# Design review: an antibody Fv against a Methylobacterium NlpC/P60 family protein

Target: MTDPAAYVSARQGRPYTDTEHCWWLVREAQRDLFGRDVPAVLIAGALNARALVRAFHGHAERRNWRQTARPEHGAIVLMHKPGAHARAIHAGIYLALDGGGVFHTDTDHGVTFDGLFELSVRNWRAEFYVPLP

Starting Fv: VH: EVKLQQSGAELARPGTSVKLSCKASGYTFTYFTIQWIKQRPGQGLEWIGAVSAGAGYTRFSQKFKGKATLTADKSSSTAYMQLSSLSSEDSAVYFCARHQPLEPRSSGYAFAYWGQGTSVTVSA VL: DIVMTQSQKFMSTSIGDRVSITCKASQNINKFLAWYQQKPGQSPKLLIYSASNRNTGVPDRFIGSESGTDFTLTISNMQSEDLADYFCQQLISSSSAFGAGTKLELK

Folding the sequences together gives this model.
């Protein structure tokens, strides 16, 4: 069993790249922490938010997940900016560490873990998806 | 044009309360968090806390828990800070601030917009 | 708690000089660092965010950089209007801390 806190600590600050992007981190964490095999999507680093929405919501894997208002340990997090038409331009994973937060990677800071308040201050709005039984 | 207009100077007696305001304009108030910062004369900047009217969060520096209360009124686009049980240590200029607009996939933020400051003087 | 240390309270410089103001974080802050300029009687003005990104309207002579937990604001051709107090701030956590400030003065 991989300790989530140690997992996060070992990865803090790793650069965001075209190969180690937001969705890549989600897939790695789902595999390593939860034993889940989440499919690749093409365009995690793309500026086109519709591509990320299309990749998640149009993929057959989507039916294995349900949207929830309350975040849960291991939830996939899709994020957008307030007032945006596109509802998912960024992705992360919710972990129940330090009162709960989102483990993600972004272009300016690399891999980071943001509490829900920090996420809000950083102007992210989040939608949470948990696996179906 | 983003603008944060703060209320006027306050003169208060020890043990009383004051309520400061920060009226936001030029943007959608519920999309951004308002930060509050204290600066005593000749001294540095001290983060007090923050309120997000849209997300419903408030947060305080440990030092200011019990001292400051943060609220927001969506209808007037105004954030408020109440300081209670005033003492001479509370005499300072108080700023409200908001971060810059962010690139779509960036979490970079810092306080790009500041109010003009409200001076609070607590006299013995 | 994350402590931000600006070890020099005052720095003397001359017009045209290259000046470097330093700030050290007590732990890794993942480039969540800002630099502010403040002149007497004014609100702080954001110069740099995310350690190295200039805010809109900030002159090219202001350069932010980092190495580990050491952060530097460099002014590469100091102008008279650059005489001010400079503060760093960590933004990785909501319990945000400012450095104590560095006052830039003429020699």
């Amino acid at each position: 069993m991989t300790d989530p806190a140690a997992y996060v600590s070992a990865r803090q600050g790793r650069p965001y790249t075209d190969t180690e992007h937001c969705w890549w981190l989600v897939r790695e964490a789902q595999r390593d922490l939860f034993g889940r095999d989440v499919p690749a999507v093409l365009i995690a680093g793309a500026l086109n938010a519709r591509a990320l929405v299309r990749a998640f919501h149009g993929h057959a894997e989507r039916r294995n997940w349900r949207q929830t208002a309350r975040p849960e340990h291991g939830a996939i997090v899709l994020m957008h900016k307030p007032g945006a038409h596109a509802r998912a331009i960024h992705a992360g994973i919710y972990l129940a560490l330090d009162g709960g937060g989102v483990f993600h990677t972004d272009t300016d800071h690399g891999v980071t873990f943001d509490g829900l308040f920090e996420l809000s201050v950083r102007n992210w709005r989040a939608e949470f998806y948990v696996p179906l039984p | 044009e983003v603008k944060l207009q703060q209320s006027g100077a306050e003169l208060a007696r020890p043990g009383t309360s004051v309520k400061l305001s920060c009226k936001a304009s030029g943007y959608t108030f519920t999309y951004f968090t308002i930060q509050w910062i204290k600066q005593r004369p000749g001294q540095g900047l001290e983060w007090i806390g923050a309120v997000s009217a849209g997300a419903g969060y408030t947060r305080f520096s440990q030092k200011f828990k019990g001292k400051a209360t943060l609220t927001a009124d969506k209808s007037s686009s105004t954030a408020y800070m109440q300081l209670s049980s005033l003492s001479s240590e509370d005499s300072a200029v108080y700023f409200c601030a908001r971060h810059q607009p962010l690139e779509p996939r960036s979490s970079g933020y810092a306080f790009a917009y500041w109010g003009q400051g409200t001076s609070v003087t607590v006299s013995a | 708690d994350i402590v931000m240390t600006q070890s020099q309270k005052f720095m003397s410089t001359s017009i045209g000089d290259r000046v470097s103001i330093t700030c050290k974080a007590s732990q890794n802050i993942n480039k969540f660092l800002a630099w502010y300029q403040q002149k007497p009687g004014q609100s702080p003005k954001l110069l740099i965010y995310s350690a190295s990104n200039r805010n809109t309207g900030v002159p090219d002579r202001f350069i932010g950089s980092e190495s580990g937990t050491d952060f530097t604001l460099t002014i590469s051709n100091m102008q008279s209007e650059d005489l001010a107090d400079y503060f760093c701030q960590q933004l990785i956590s909501s319990s945000s801390a400012f450095g104590a400030g560095t006052k830039l003065e003429l020699k």

The site covered the target's Phe117–Arg122 helix, the loop residues Asn123 and Trp124, a strand-and-loop stretch from Asp106 to Asp114, and the Lys81–Gly83 loop. Antibody numbering runs sequentially along each chain. Nothing was assayed: all structures and effects on binding were predicted by a model.

## 1. Heavy-chain Thr58 to Gly, Leu102 to Phe and Ser106 to His

Thr58 grazed target Phe117, Leu102 rested on target Arg122, and Ser106 hydrogen-bonded to target Lys81 and Asp108. Together, the edits were predicted to hurt binding badly. No reliable pose emerged. Two new rings may have crowded CDR-H3, but no edit was tested alone.

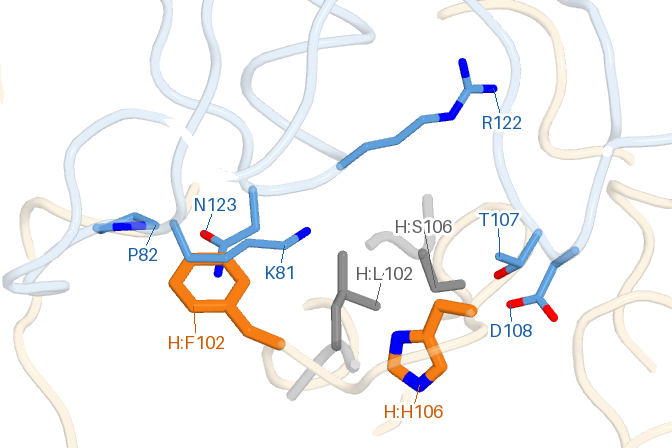
Heavy-chain Leu102 to Phe and Ser106 to His, overlaid on the earlier pose near target Lys81, Asp108 and Arg122, with old side chains gray, new ones orange and target residues blue. In every panel, a dashed line is a polar contact in that particular model; the description keeps to bonds found in a majority of the models.

## 2. Heavy-chain Pro104 to Ser; light-chain Phe32 to Ala

Pro104 brushed target Ile89, while Phe32 lay against target His109, Thr112 and Arg122. In simulations, the variant was predicted to bind far less favorably than the running best, and its placement was uncertain. Alanine probably left a gap where the ring had been, and losing proline may have loosened CDR-H3.

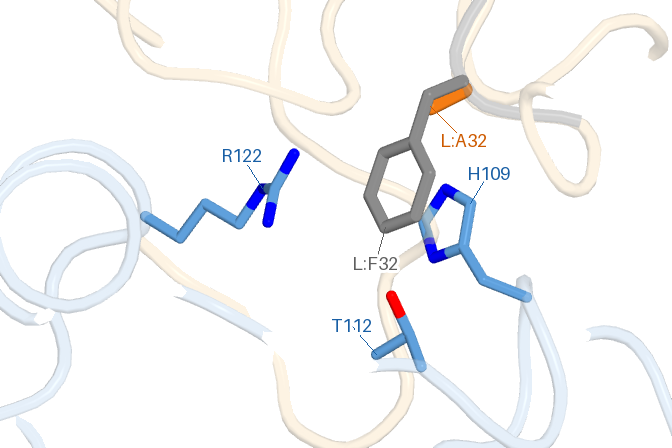
Light-chain Phe32 to Ala, overlaid on the earlier pose beside target His109, Thr112 and Arg122.

## 3. Heavy-chain Ala50 to Val; light-chain Ser50 to Lys

Ala50 touched target Phe117, and Ser50 packed against and hydrogen-bonded to target His109. The prediction was a large regression, with no dependable pose. Either close contact may have lacked room for a larger side chain.

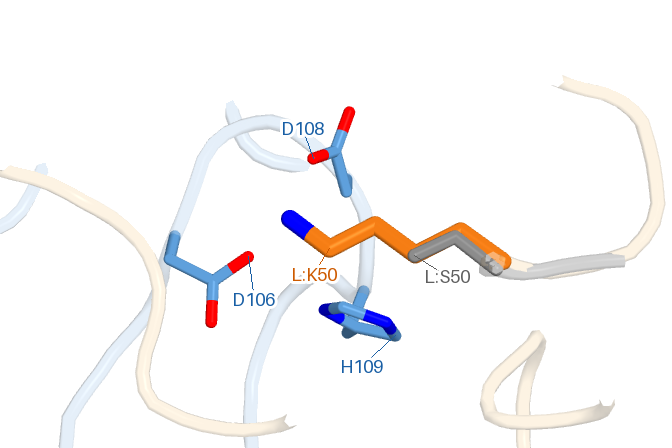
Light-chain Ser50 to Lys, overlaid on the earlier pose near target Asp106, Asp108 and His109.

## 4. Heavy-chain Ser52 to Asp; light-chain Ile92 to Lys

Ser52 hardly reached target Ser120, and Ile92 bonded to target Arg122 through its backbone. The modelled interface was plausibly more stable, and this variant became the running best.

Asp52 hydrogen-bonded to target Ser120. Lys92 kept the backbone bond, adding a salt bridge with target Asp114 and a hydrogen bond to the target's Phe113 backbone. Both edits supplied polar partners, which likely explains the shared gain.

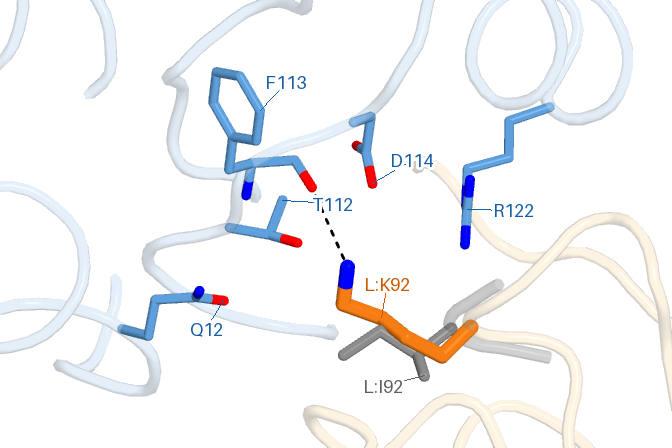
Light-chain Ile92 to Lys with target Phe113, Asp114 and Arg122.

## 5. Light-chain Asn53 to Gly and Ser93 to Asn

Asn53 hydrogen-bonded to target Asp108, and Ser93 skimmed target Glu118. For predicted binding, the pair was roughly neutral and was not carried forward.

Gly53 made no lasting contact, Asn93 only brushed target Glu118 and Arg122, and light-chain Ser94 stopped packing against Glu118. The Asn53 bond therefore seemed dispensable.

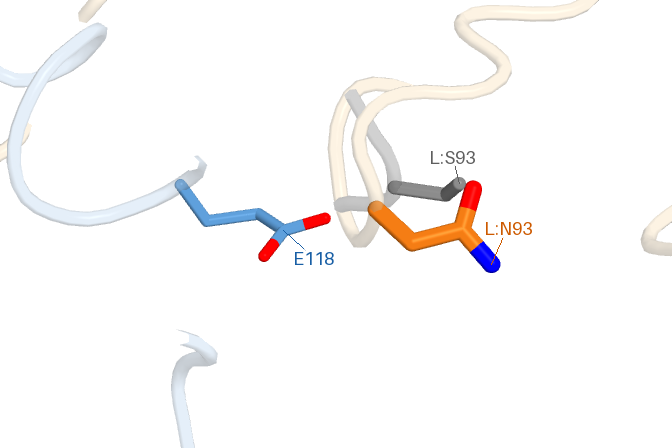
Light-chain Ser93 to Asn beside target Glu118.

## 6. Heavy-chain Leu102 to Val and Pro104 to Ser; light-chain Leu91 to Ala

Leu102 now sat against target Pro82 and Asn123, Pro104 lightly touched target Lys81, Ile89 and Trp124, and Leu91's backbone bonded to target Arg122. These edits were predicted to hurt binding severely, leaving no trustworthy pose. The Pro104 edit had also appeared in step 2, suggesting a role in loop shape, though lost leucine packing could equally have contributed.

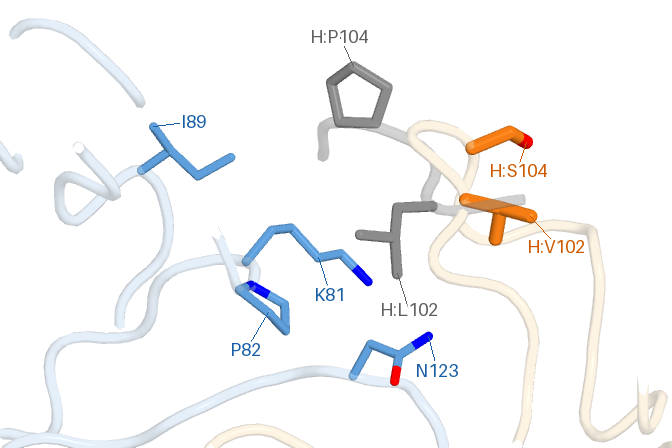
Heavy-chain Leu102 to Val and Pro104 to Ser near target Lys81, Pro82, Ile89 and Asn123.

## 7. Heavy-chain Ser106 to Asn; light-chain Phe32 to Leu

Ser106 bonded to target Lys81 and Asp108, and Phe32 covered target His109, Thr112 and Arg122. The variant was predicted to bind less favorably than the running best.

Asn106 kept only the backbone bond to Lys81, and Leu32 reached only His109. Light-chain Ser50 stopped packing on His109, although light-chain Asn30 gained a bond to that residue's backbone. Leucine probably could not replace the ring's broad face.

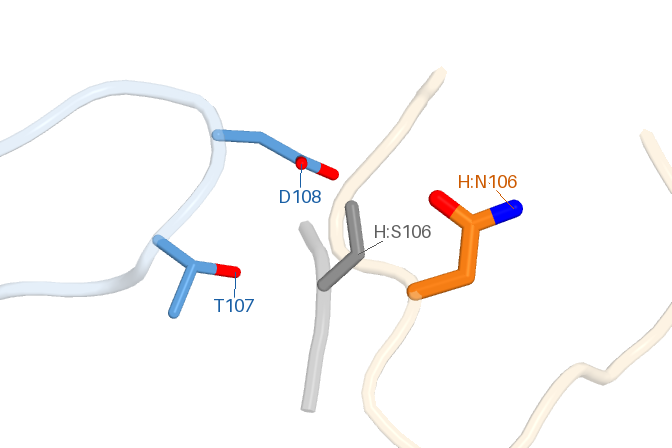
Heavy-chain Ser106 to Asn beside target Thr107 and Asp108.

## 8. Heavy-chain Glu103 to Gln and Ser106 to Gly

Glu103 grazed target Lys81, while Ser106 still bonded to target Lys81 and Asp108. The computed result was an improvement, and both edits entered the running best.

The new residues touched the target only lightly. Heavy-chain Tyr31 gained a backbone bond to target Asn123, but heavy-chain Arg105 came near the like-charged target Arg50. These contacts did not clearly explain the gain. Removing a negative charge near target Asp108 may have helped.

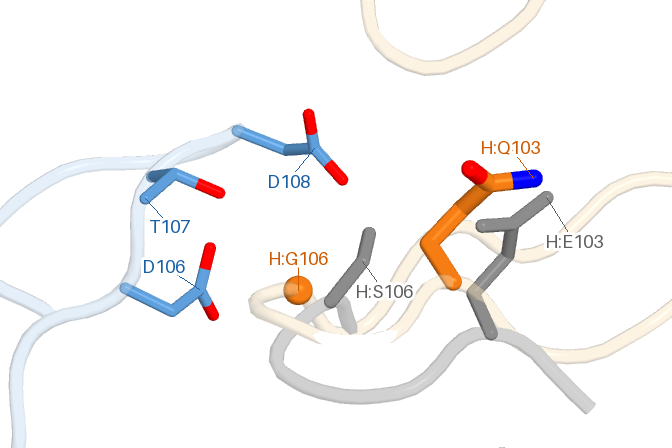
Heavy-chain Glu103 to Gln and Ser106 to Gly near target Asp106, Thr107 and Asp108.

## 9. Heavy-chain Tyr31 to Gln, Phe32 to His and Arg59 to Phe

Tyr31 lay on target Pro82 and Gly83, with its backbone bonded to target Asn123. Phe32 also met Asn123, and Arg59 leaned on target Phe117. The modelled interface was plausibly much less stable, and no convincing pose was found. Reduced aromatic packing in CDR-H1 was one possible cause, the loss of Arg59 another.

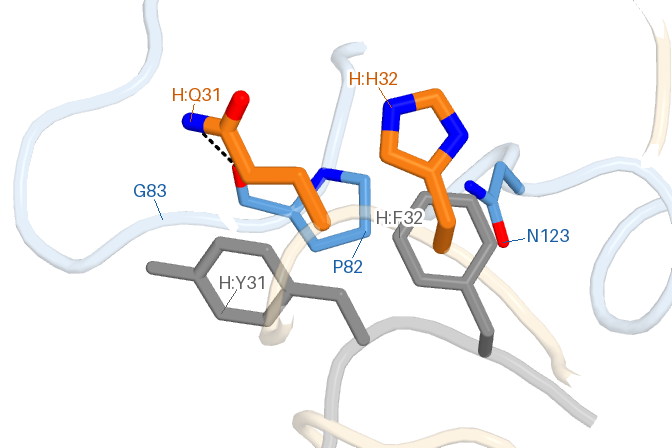
Heavy-chain Tyr31 to Gln and Phe32 to His near target Pro82, Gly83 and Asn123.

## 10. Heavy-chain Tyr31 to Lys; light-chain Phe32 to Ser

Tyr31 covered target Pro82 and Gly83 and bonded to target Asn123, while Phe32 contacted target His109 and Arg122. For predicted binding, the pair was strongly detrimental, and the pose was unresolved. Each edit removed a flat packing surface that a polar side chain was unlikely to replace.

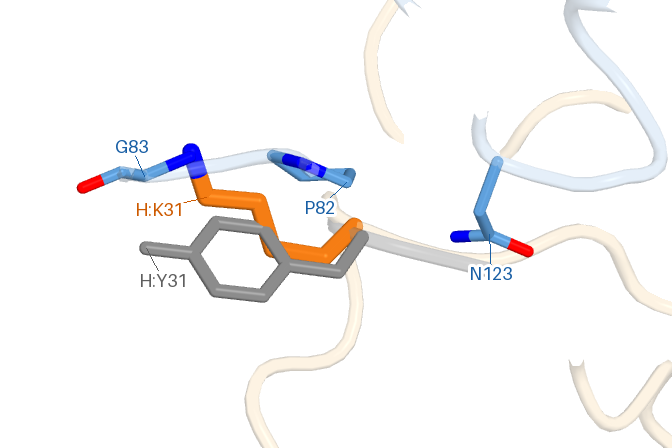
Heavy-chain Tyr31 to Lys, overlaid on the earlier pose by target Pro82, Gly83 and Asn123.

## 11. Heavy-chain Gly106 to Phe; light-chain Leu91 to Ile

Gly106 skirted target Lys81, Thr107, Asp108 and Trp124, and Leu91 made its backbone bond to target Arg122. The edits were predicted to hurt binding greatly.

Ile91 kept that bond. Phe106 pressed against target Asp106 and Trp124, and heavy-chain Ser107 lost its hydrogen bond to Trp124. The ring may have intruded on a polar pocket, although isoleucine's different branching could also have mattered.

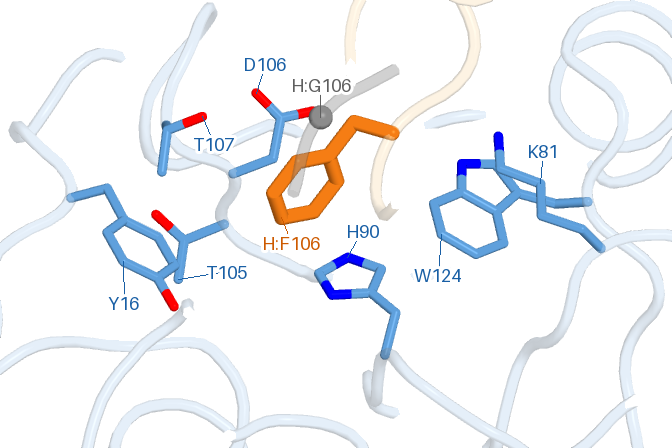
Heavy-chain Gly106 to Phe among target Lys81, His90, Asp106 and Trp124.

## 12. Heavy-chain Leu102 to Pro, Gly106 to Gln and Ser107 to Asn

Leu102 rested on target Asn123, Gly106 made only glancing contacts, and Ser107 hydrogen-bonded to target Asp106 and Trp124. In simulations, this variant was predicted to bind more favorably, and it became the running best.

Pro102 packed against target Lys81 and Asn123, and Gln106 restored the backbone bond to Lys81. Asn107 bonded to target Asp106, Asp114, Arg122 and Trp124, probably helped by an amide's ability to both donate and accept hydrogen bonds. Light-chain Asn30 gained bonds to target His109 and Thr112, and heavy-chain Arg105 no longer sat near target Arg50. No single edit could be credited.

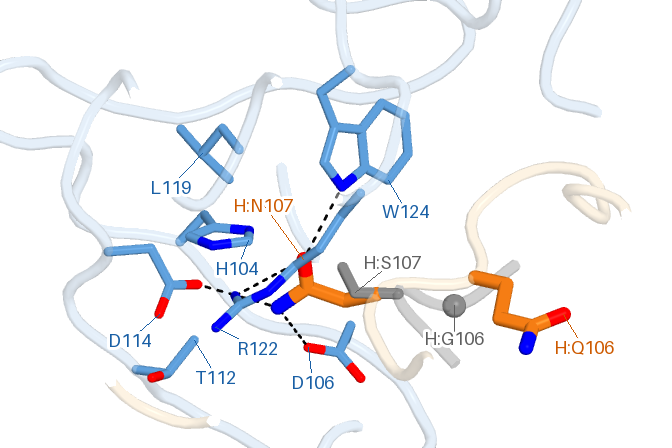
Heavy-chain Gly106 to Gln and Ser107 to Asn with target Asp106, Asp114, Arg122 and Trp124.

## 13. Heavy-chain Tyr31 to Phe and Asn107 to Arg

Tyr31 lay on target Pro82 and Gly83, with backbone bonds to target Asn123 and Arg125. Asn107 linked target Asp106, Asp114, Arg122 and Trp124. The prediction was a large regression from the running best.

Phe31 kept the packing but lost the Arg125 bond. Arg107 gave up asparagine's network, packing against Asp106 and Trp124 and bonding to target His90 and Asp108 instead. Neighboring heavy-chain Arg105, Gln106 and Tyr109 lost contacts, suggesting that arginine was too long for the pocket.

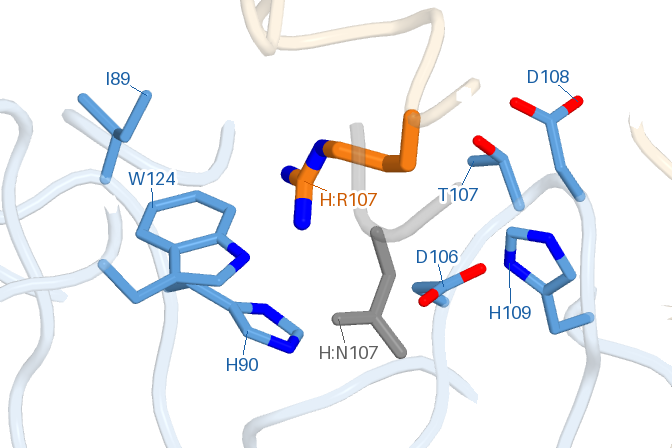
Heavy-chain Asn107 to Arg among target His90, Asp106, Asp108 and Trp124.

## 14. Heavy-chain Tyr57 to Arg and Gly108 to Thr; light-chain Lys31 to Pro

All three old residues made only faint contact: Tyr57 with target Phe117, Gly108 with target His109, and Lys31 with target Asp108 and His109. The modelled interface was plausibly far less stable.

The pose shifted. Arg57 met target Leu116, while Thr108 and Pro31 held no lasting contact. Heavy-chain Asp52 gained a salt bridge with target Arg125, but heavy-chain Tyr31, Phe32 and His99 all lost contacts with target Asn123. Replacing glycine or introducing proline may have distorted the loops.

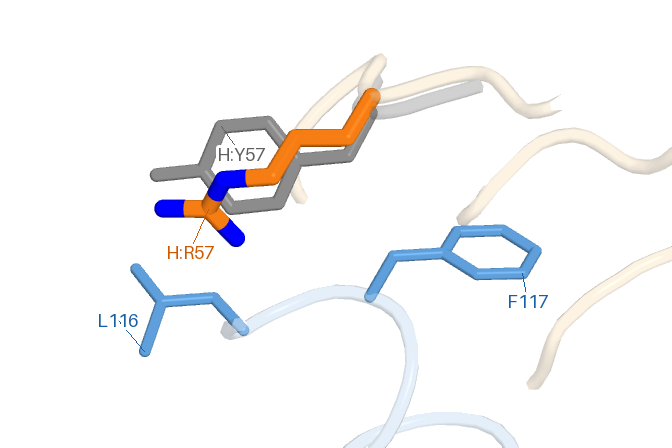
Heavy-chain Tyr57 to Arg near target Leu116 and Phe117, with the old binder overlaid on the new pose.

## The final design

The best design came from step 12: VH: EVKLQQSGAELARPGTSVKLSCKASGYTFTYFTIQWIKQRPGQGLEWIGAVDAGAGYTRFSQKFKGKATLTADKSSSTAYMQLSSLSSEDSAVYFCARHQPPQPRQNGYAFAYWGQGTSVTVSA VL: DIVMTQSQKFMSTSIGDRVSITCKASQNINKFLAWYQQKPGQSPKLLIYSASNRNTGVPDRFIGSESGTDFTLTISNMQSEDLADYFCQQLKSSSSAFGAGTKLELK

It carried heavy-chain Asp52, Pro102, Gln103, Gln106 and Asn107, plus light-chain Lys92. It was predicted to bind far better than the starting Fv, with a confidently modelled interface.

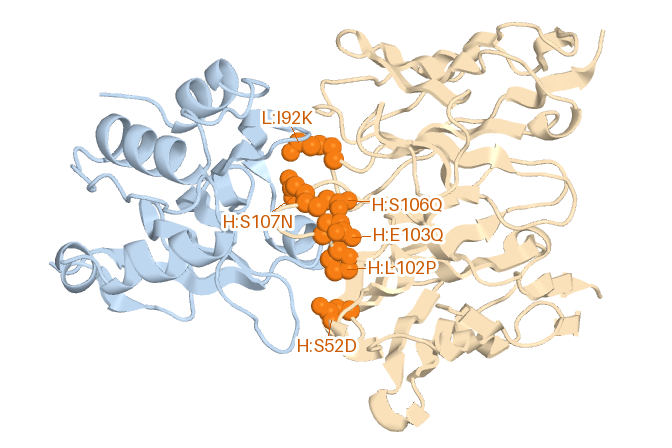
The final complex, with the target pale blue, the binder pale orange and side chains that differ from the start as orange spheres.

## What this target wants

The predictions favored polar partners around target Asp114 and Arg122: a compact amide at heavy-chain 107, lysine at light-chain 92, and backbone bonds from light-chain 91 and 92. They also favored aspartate at heavy-chain 52 facing target Ser120, and proline at heavy-chain 102 against target Lys81 and Asn123. Heavy-chain 106 accommodated glycine or glutamine.

Flanking aromatics appeared worth keeping, especially light-chain Phe32 against target His109 and Arg122, and heavy-chain Tyr31 over target Pro82 and Gly83. Heavy-chain His99 and Tyr109 and light-chain Asn30 and Ser94 also carried the modelled interface but were never varied.

The predictions disfavored rings at heavy-chain 106, arginine at heavy-chain 107, larger side chains at position 50 of either chain, and replacing heavy-chain Pro104, heavy-chain Gly108 or light-chain Leu91. Because every step combined edits, each of these preferences remains an inference.